Nanobody replacements against a bacterial DUF7508 domain-containing protein

Target, the DUF7508 domain-containing protein: MAVRMTKSWRPLTALEVDGLAGHLGVFQLGNDDGDIVQIGCANARTRFGLREMLRAALAEPPHGATCFRIESTMAYRTRYTELLQAYWHDHATLPPGNDDDPDRLGRLRPA

Starting nanobody, numbered sequentially along its chain: QVQLVESGGRLVQTGGSLRLSCAASGDTSGILIMGWFRQAPGKEREFVAAISWSGGSTYYADSVAGRFTISRDNAKNTVALQMNSLKPEDTAIYYCAAIVAVSSDYTEEYWGQGTQVTVSS

The predicted pose of the binder on its target:
Amino acid sequence: MAVRMTKSWRPLTALEVDGLAGHLGVFQLGNDDGDIVQIGCANARTRFGLREMLRAALAEPPHGATCFRIESTMAYRTRYTELLQAYWHDHATLPPGNDDDPDRLGRLRPA
Amino acid sequence: QVQLVESGGRLVQTGGSLRLSCAASGDTSGILIMGWFRQAPGKEREFVAAISWSGGSTYYADSVAGRFTISRDNAKNTVALQMNSLKPEDTAIYYCAAIVAVSSDYTEEYWGQGTQVTVSS
Repeated sequence: MAVRMTKSWRPLTALEVDGLAGHLGVFQLGNDDGDIVQIGCANARTRFGLREMLRAALAEPPHGATCFRIESTMAYRTRYTELLQAYWHDHATLPPGNDDDPDRLGRLRPA
Repeated sequence: QVQLVESGGRLVQTGGSLRLSCAASGDTSGILIMGWFRQAPGKEREFVAAISWSGGSTYYADSVAGRFTISRDNAKNTVALQMNSLKPEDTAIYYCAAIVAVSSDYTEEYWGQGTQVTVSS
């Protein structure tokens, strides 16, 4: 699909992550088998953009993540949706890291 | 929590048409994407079509492209699947699904109960 991220994978290491600028955009986390394990974005609430998101992943890699790739864009919400749609097309579900964030239960609205 | 309710599945003849509908209710403010999947007996669930909520961008499985059309009505929080030129291999339970933003960084996937479509020779 033309909408899939085609950037090269970069190792999920302190050197690679600390070298990132604090941009808004989208990211994917991958494992050694080349599987996408999480798709995310850096939105307006993220103080340091993509770097902050990837530092969190470095500290606690979801589902055995060993690599990442990014696209810097001000249109991050649209791009994030496109990447999710492509993954749905390819896998019929969300990436495993998108479903198992324990903080999500604590952020649900009151009934 | 988002609830999805499909309707419109029934028995149709090969070459016929059918329109499925899915209504979303509950906390629908975060809907990003709605779509359709299907599962035939003894097969894995497969993607059929999806539509983005804000931009209206659509995706289709190759097996249905040109025959099926997904559309949305954001005011009613509904999505529809118009299925034309139906074939016996389209026989399946069709599931509505939604991806909903739960927080700034996280999403949830919600599923309906399914509606049966049967296409006879």

All structures and binding outcomes here are computed predictions, and none has been measured.

1. The binder's I51 grazes target Q85, its T107 rests against target Y80, and its E108 grazes target L94. Might I51E+T107A+E108G make it a weaker predicted binder? Not weaker; it is predicted to be stronger, in fact, and all three replacements are kept. E51 has no steady contact, while A107 and G108 lightly brush the target around L94 and N98. Binder W111 gains packing against target L108, though binder S57 loses a hydrogen bond to target Q85. Smaller side chains may help CDR3 settle, but no single replacement can be credited.

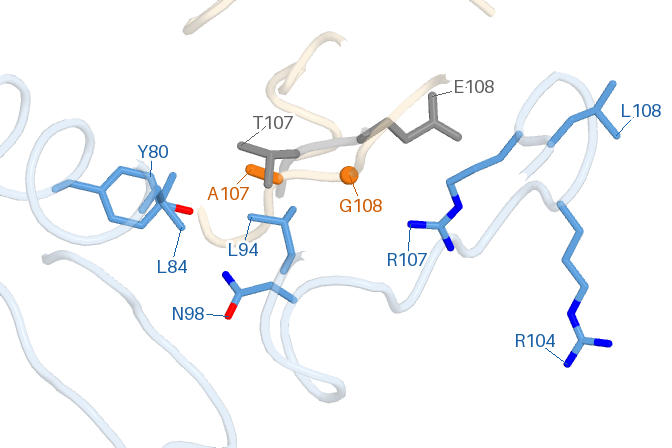
T107A+E108G near target Y80, L84, L94 and N98, with old side chains gray, new ones orange and target residues blue. Only one of the repeated predictions is pictured each time, with dashes for its possible hydrogen bonds; the text follows the consensus of the predictions, so the two can differ.

2. Binder E109, in CDR3, hydrogen-bonds to target W88 and T93 and forms a salt bridge with target R109, but lies near the like-charged target D99. True or false: E109M strengthens predicted binding. False; predicted binding gets much weaker, and the complex cannot be modelled reliably. Methionine cannot reproduce the carboxylate's polar bonds, which probably outweigh any repulsion.

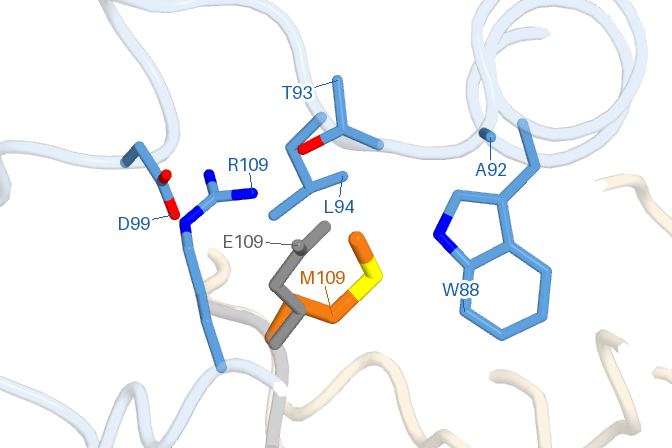
E109M beside target W88, T93, L94, D99 and R109.

3. Binder I33, in CDR1, lies against T81, Q85 and W88 on a target helix. Would the I33R variant be expected to bind less well than the best design so far? Yes, far weaker binding is predicted, and no dependable binding arrangement emerges. A long, charged side chain probably fits poorly where a compact hydrophobic one meets the helix.

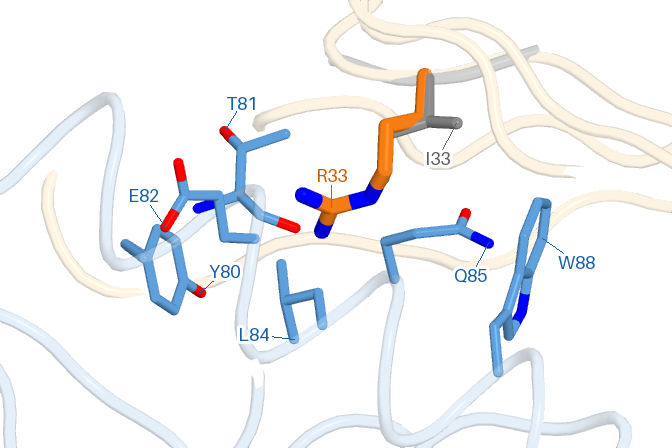
I33R laid onto the earlier design's pose, near target T81, L84, Q85 and W88.

4. Binder L32 skims target Y80, T81 and L84, binder I33 packs against the same helix, and D105 in CDR3 contacts target M53. Might L32R+I33L+D105Y make a weaker predicted binder? Yes, a weaker one is predicted, with its placement uncertain. The added charge, altered branching or bulky ring could each be responsible.

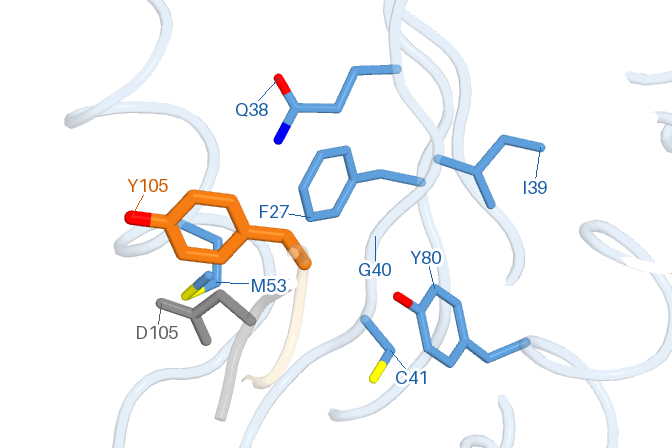
D105Y near target Q38, G40, C41 and M53.

5. Binder I99, in CDR3, sits against the hydrophobic target residues L84, W88 and L94. True or false: I99V strengthens predicted binding. False; computed binding falls sharply, and no trustworthy pose is found. Valine is only one carbon smaller, which suggests that this patch needs the full reach of isoleucine.

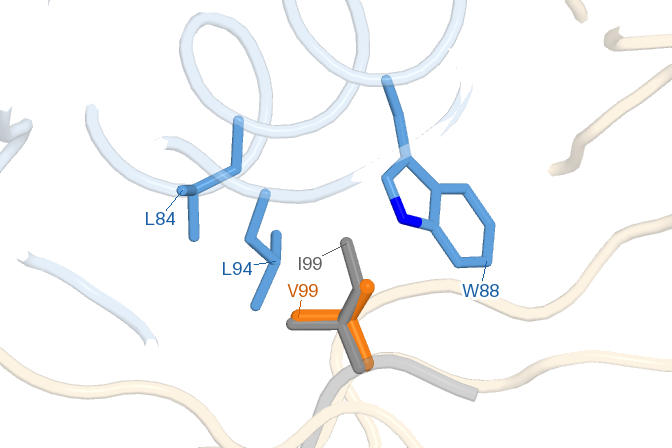
I99V beside target L84, W88 and L94.

6. Binder I33 meets target T81, Q85 and W88, while S104 in CDR3 hydrogen-bonds to target N43. Would the I33P+S104P variant be expected to bind less well than the best design so far? Yes, much weaker binding is expected, and the new contacts cannot be assigned. Proline restricts the backbone and removes its amide hydrogen, which could disturb either loop; this step does not show which.

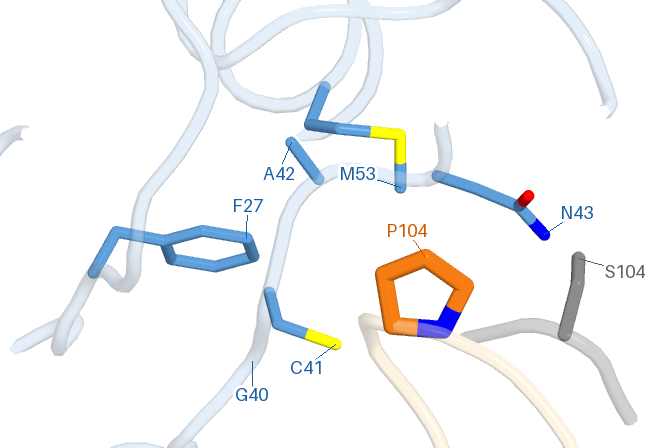
S104P laid onto the earlier design's pose, near target C41, N43 and M53.

7. Binder I33, A97 and I99 all press against target W88. Might I33A+A97N+I99V weaken modelled binding? Yes, it is predicted to be far weaker, with no reliable pose. I99V was already damaging alone, and trimming I33 while making position 97 polar may further erode the hydrophobic cover around the tryptophan.

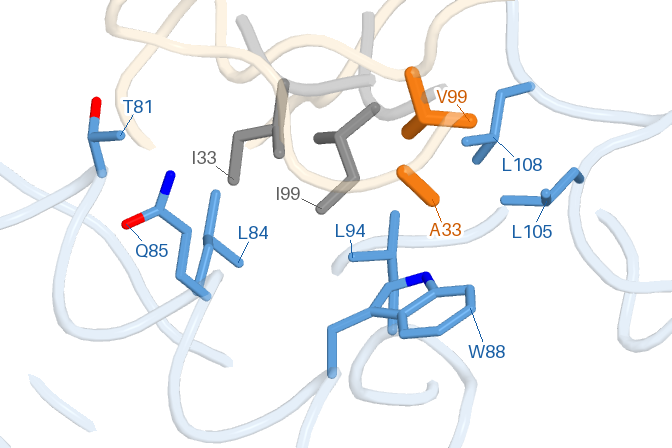
I33A+I99V near target T81, L84, Q85, W88 and L94.

8. Binder Y59, in CDR2, leans on target Q85, and binder D105 on target M53. True or false: Y59L+D105N strengthens computed binding. True, predicted binding improves greatly, and both replacements are carried forward. The binder shifts, and its L59 packs against target Q85, A86 and H89. Its N105 contacts target G40, hydrogen-bonds to the backbone of target C41, and bonds through its own backbone to target N98. A neutral amide that can donate hydrogen bonds may suit this target strand better than a carboxylate, although leucine's share of the gain cannot be separated.

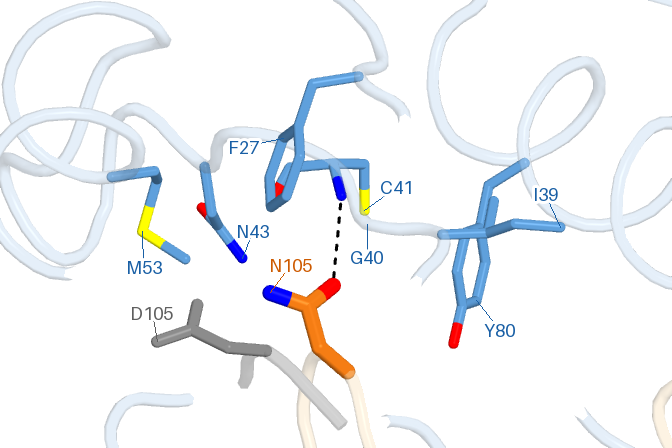
D105N near target G40, C41, N43 and M53.

9. Binder L59 contacts target Q85, A86 and H89, while binder S104 now only brushes target C41 and Y80. Would the L59Y+S104N variant be expected to bind less well than the best design so far? Yes, far weaker binding is predicted. Yet Y59 keeps the same partners, and N104 gains hydrogen bonds to target C41 and N43. The contacts do not explain the loss.

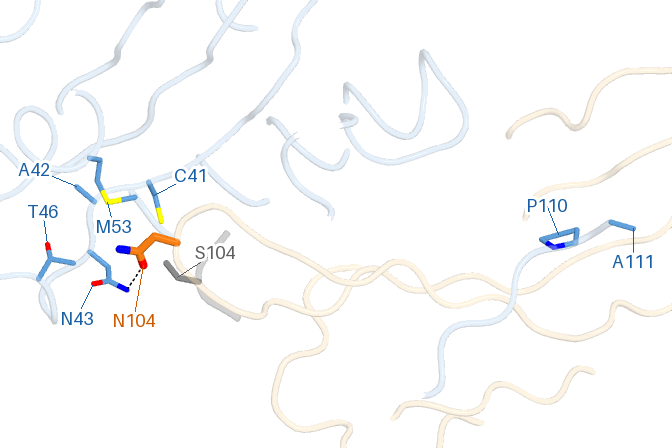
S104N near target C41, A42, N43 and M53.

10. Binder L59 lies on the target helix, binder N105 bonds to target C41 and N98, and binder A107 pairs backbone to backbone with target N98 and D100. Might L59Y+N105G+A107D give a weaker predicted binder? Yes, a much weaker one is predicted, and its position is unresolved. Glycine removes the side-chain amide, and aspartate may be repelled by target D99 and D100, but neither effect is isolated from that of the tyrosine.

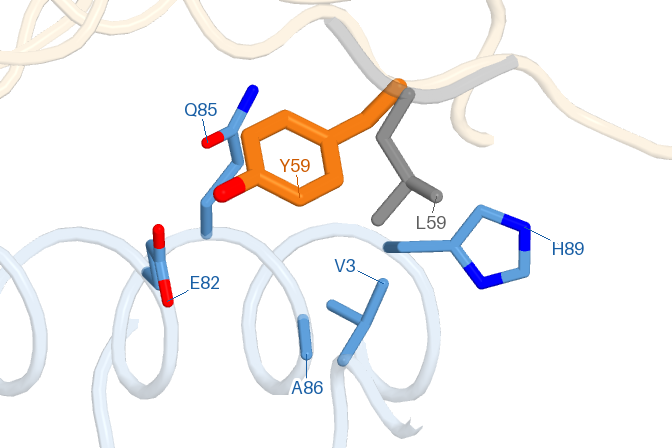
L59Y laid onto the earlier design's pose, near target Q85, A86 and H89.

11. Binder L32 skims the target helix, binder I99 packs against target W88 and L94, and binder S104 grazes target C41 and Y80. True or false: L32N+I99F+S104R strengthens predicted binding. False; modelled binding gets far weaker, without a credible pose. Phenylalanine may crowd the hydrophobic patch, though either polar replacement could also contribute.

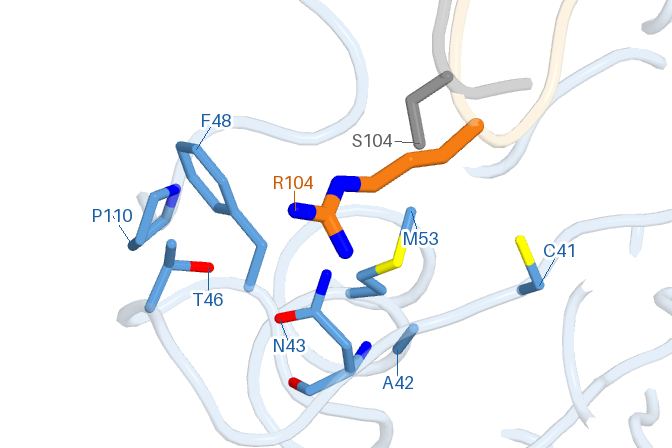
S104R near target C41, N43, F48 and M53.

12. Binder S104 has only glancing contact with target C41 and Y80. Would a variant with S104P alone be expected to bind less well than the best design so far? No; better binding is expected, and the replacement is kept. P104 packs against target C41 and M53 and forms a backbone hydrogen bond with that cysteine. Binder L32 also settles on target Y80, and binder S57 gains a hydrogen bond to target Q85. Proline may hold CDR3 in a suitable shape while adding nonpolar surface. This casts suspicion on I33P in step 6, although the surrounding sequence has since changed.

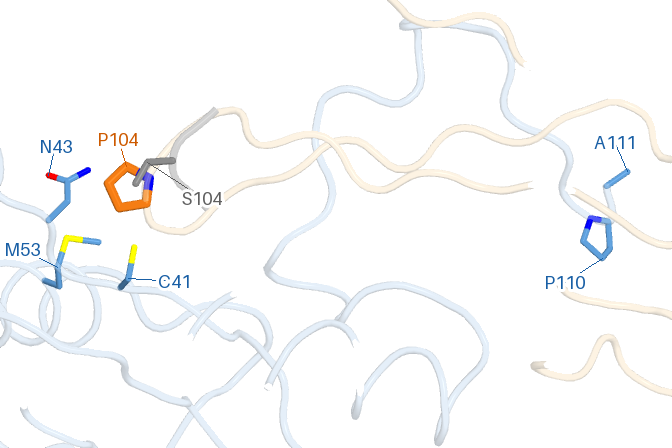
S104P beside target C41, N43 and M53.

13. Binder I99 is nestled against target L84, W88 and L94. Might I99L make a weaker predicted binder? Yes, a far weaker one is predicted. The pose moves, and L99 contacts target L94 and L108, giving up L84 and W88. Binder I33 also loses its packing against target T81 and L84. Since leucine and isoleucine are the same size, the position of the branch appears to matter.

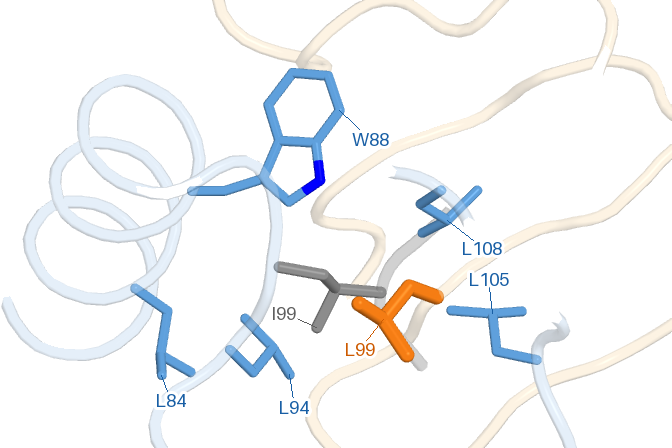
I99L beside target L84, W88, L94 and L108.

14. Binder P104 rests on target C41 and M53, with a backbone bond to the former. True or false: P104R strengthens modelled binding. False; predicted binding gets weaker. R104 merely grazes target F48 and M53, and the backbone bond is lost. A flexible, charged side chain probably supplies neither the restraint nor the compact packing of proline.

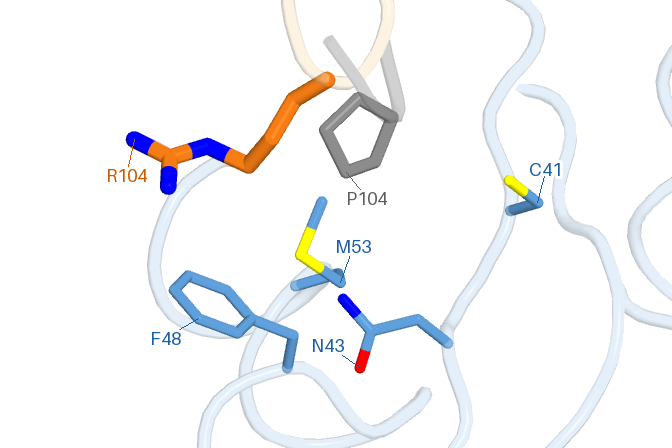
P104R near target C41, N43, F48 and M53.

15. Binder S57, in CDR2, hydrogen-bonds to target Q85, binder A97 touches target W88, and binder G108 brushes target L94 and D100. Would the S57P+A97E+G108D variant be expected to bind less well than the best design so far? Yes, much weaker binding is predicted, with no well-defined complex. Plausible causes include lost hydrogen bonding at position 57, a charge buried against the tryptophan, and a new acid beside an acidic target loop.

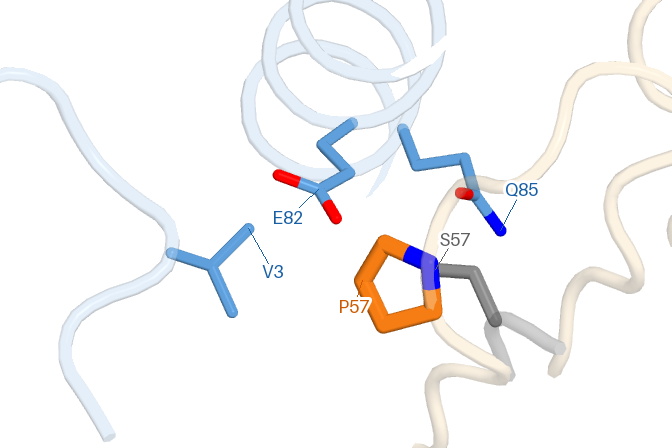
S57P laid onto the earlier design's pose, near target V3, E82 and Q85.

16. Binder S52, in CDR2, only just reaches target T81 and Q85. Might S52R make a weaker predicted binder? Yes, a far weaker one is predicted. R52 bonds to the backbone of target T78 and packs along target T81, E82 and Q85. However, binder S57 loses a hydrogen bond to target Q85, and binder P104 loses its bond to target C41. Accommodating arginine seems to cost more than its contacts return.

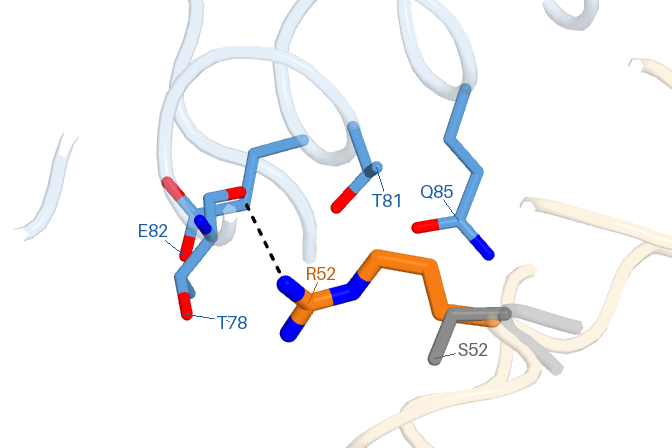
S52R beside target T78, T81, E82 and Q85.

17. Binder L59 packs against target Q85 and H89, and Y106 in CDR3 against target N98. True or false: L59T+Y106S strengthens predicted binding. False; computed binding gets much weaker. T59 retains only target H89, while S106 trades the tyrosine's packing for a backbone hydrogen bond to target Y80. Smaller, polar side chains may leave either site poorly covered.

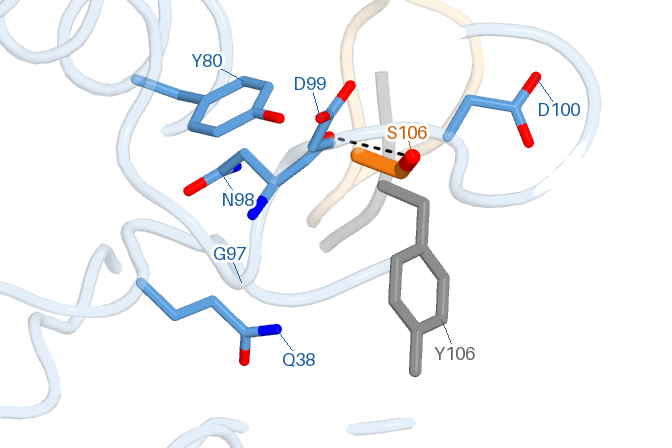
Y106S near target Q38, Y80 and N98.

18. Binder Y106 rests on target N98, while Y110, also in CDR3, skims target G106. Would the Y106A+Y110W variant be expected to bind less well than the best design so far? Yes, weaker binding is predicted. A106 only grazes target Y80 and D101, whereas W110 packs against target R107 and binder W111 against target R109 and P110. These gains may fail to make up for the missing ring at binder position 106, though neither replacement is tested alone.

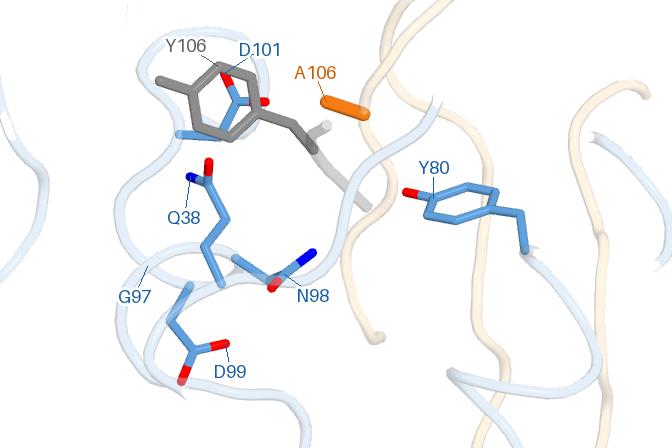
Y106A near target Y80, N98 and D101.

19. Binder S57 hydrogen-bonds to target Q85 through both backbone and side chain. Might S57I weaken computed binding? Yes, it is predicted to be much weaker. I57 keeps only the backbone bond, and farther away binder P104 loses its bond to target C41. The small hydroxyl side chain probably helps seat the binder as a whole.

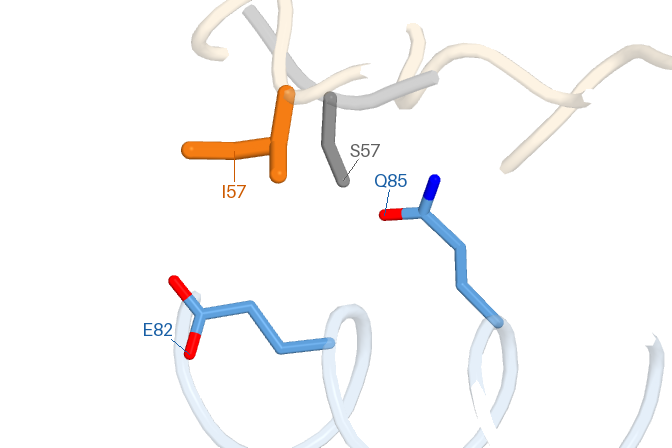
S57I beside target E82 and Q85.

The best design overall comes from step 12. It carries I51E+Y59L+S104P+D105N+T107A+E108G, has a confidently modelled interface, and is predicted to bind far better than the starting nanobody.

Final sequence: QVQLVESGGRLVQTGGSLRLSCAASGDTSGILIMGWFRQAPGKEREFVAAESWSGGSTLYADSVAGRFTISRDNAKNTVALQMNSLKPEDTAIYYCAAIVAVSPNYAGEYWGQGTQVTVSS

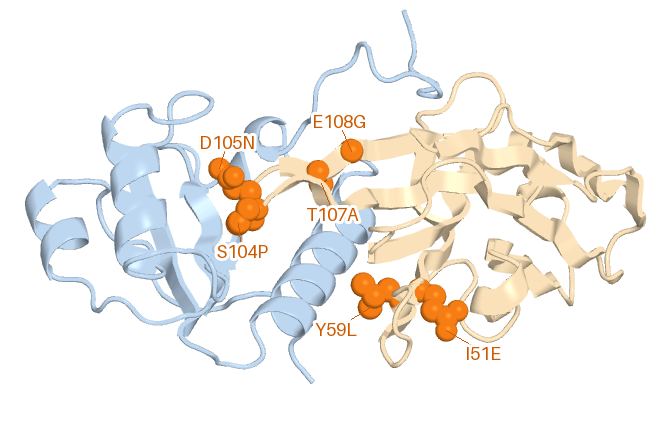
The whole final complex, with the target pale blue, the binder pale orange and side chains that differ from the start as orange spheres.

The predictions favor a closely fitted hydrophobic surface around target W88, supplied by binder I33, F37, F47, A50, A97 and I99. Isoleucine is preferred at 99, where even valine and leucine fare badly. Polar anchors flank this core: binder E109 bonds to target W88 and T93, and binder S57 to target Q85. Leucine at binder position 59 covers target Q85 and H89, though its benefit is never isolated.

Along CDR3, the predictions favor proline at 104 against target C41 and M53. Evidence from combined replacements also supports asparagine at 105, tyrosine at 106 and small residues at 107 and 108, where the loop runs along target N98 to D100. The predictions argue against arginine at binder positions 33, 52 and 104, against hydrophobic substitutes for the polar anchors, and against gaining new contacts at the expense of the established fit.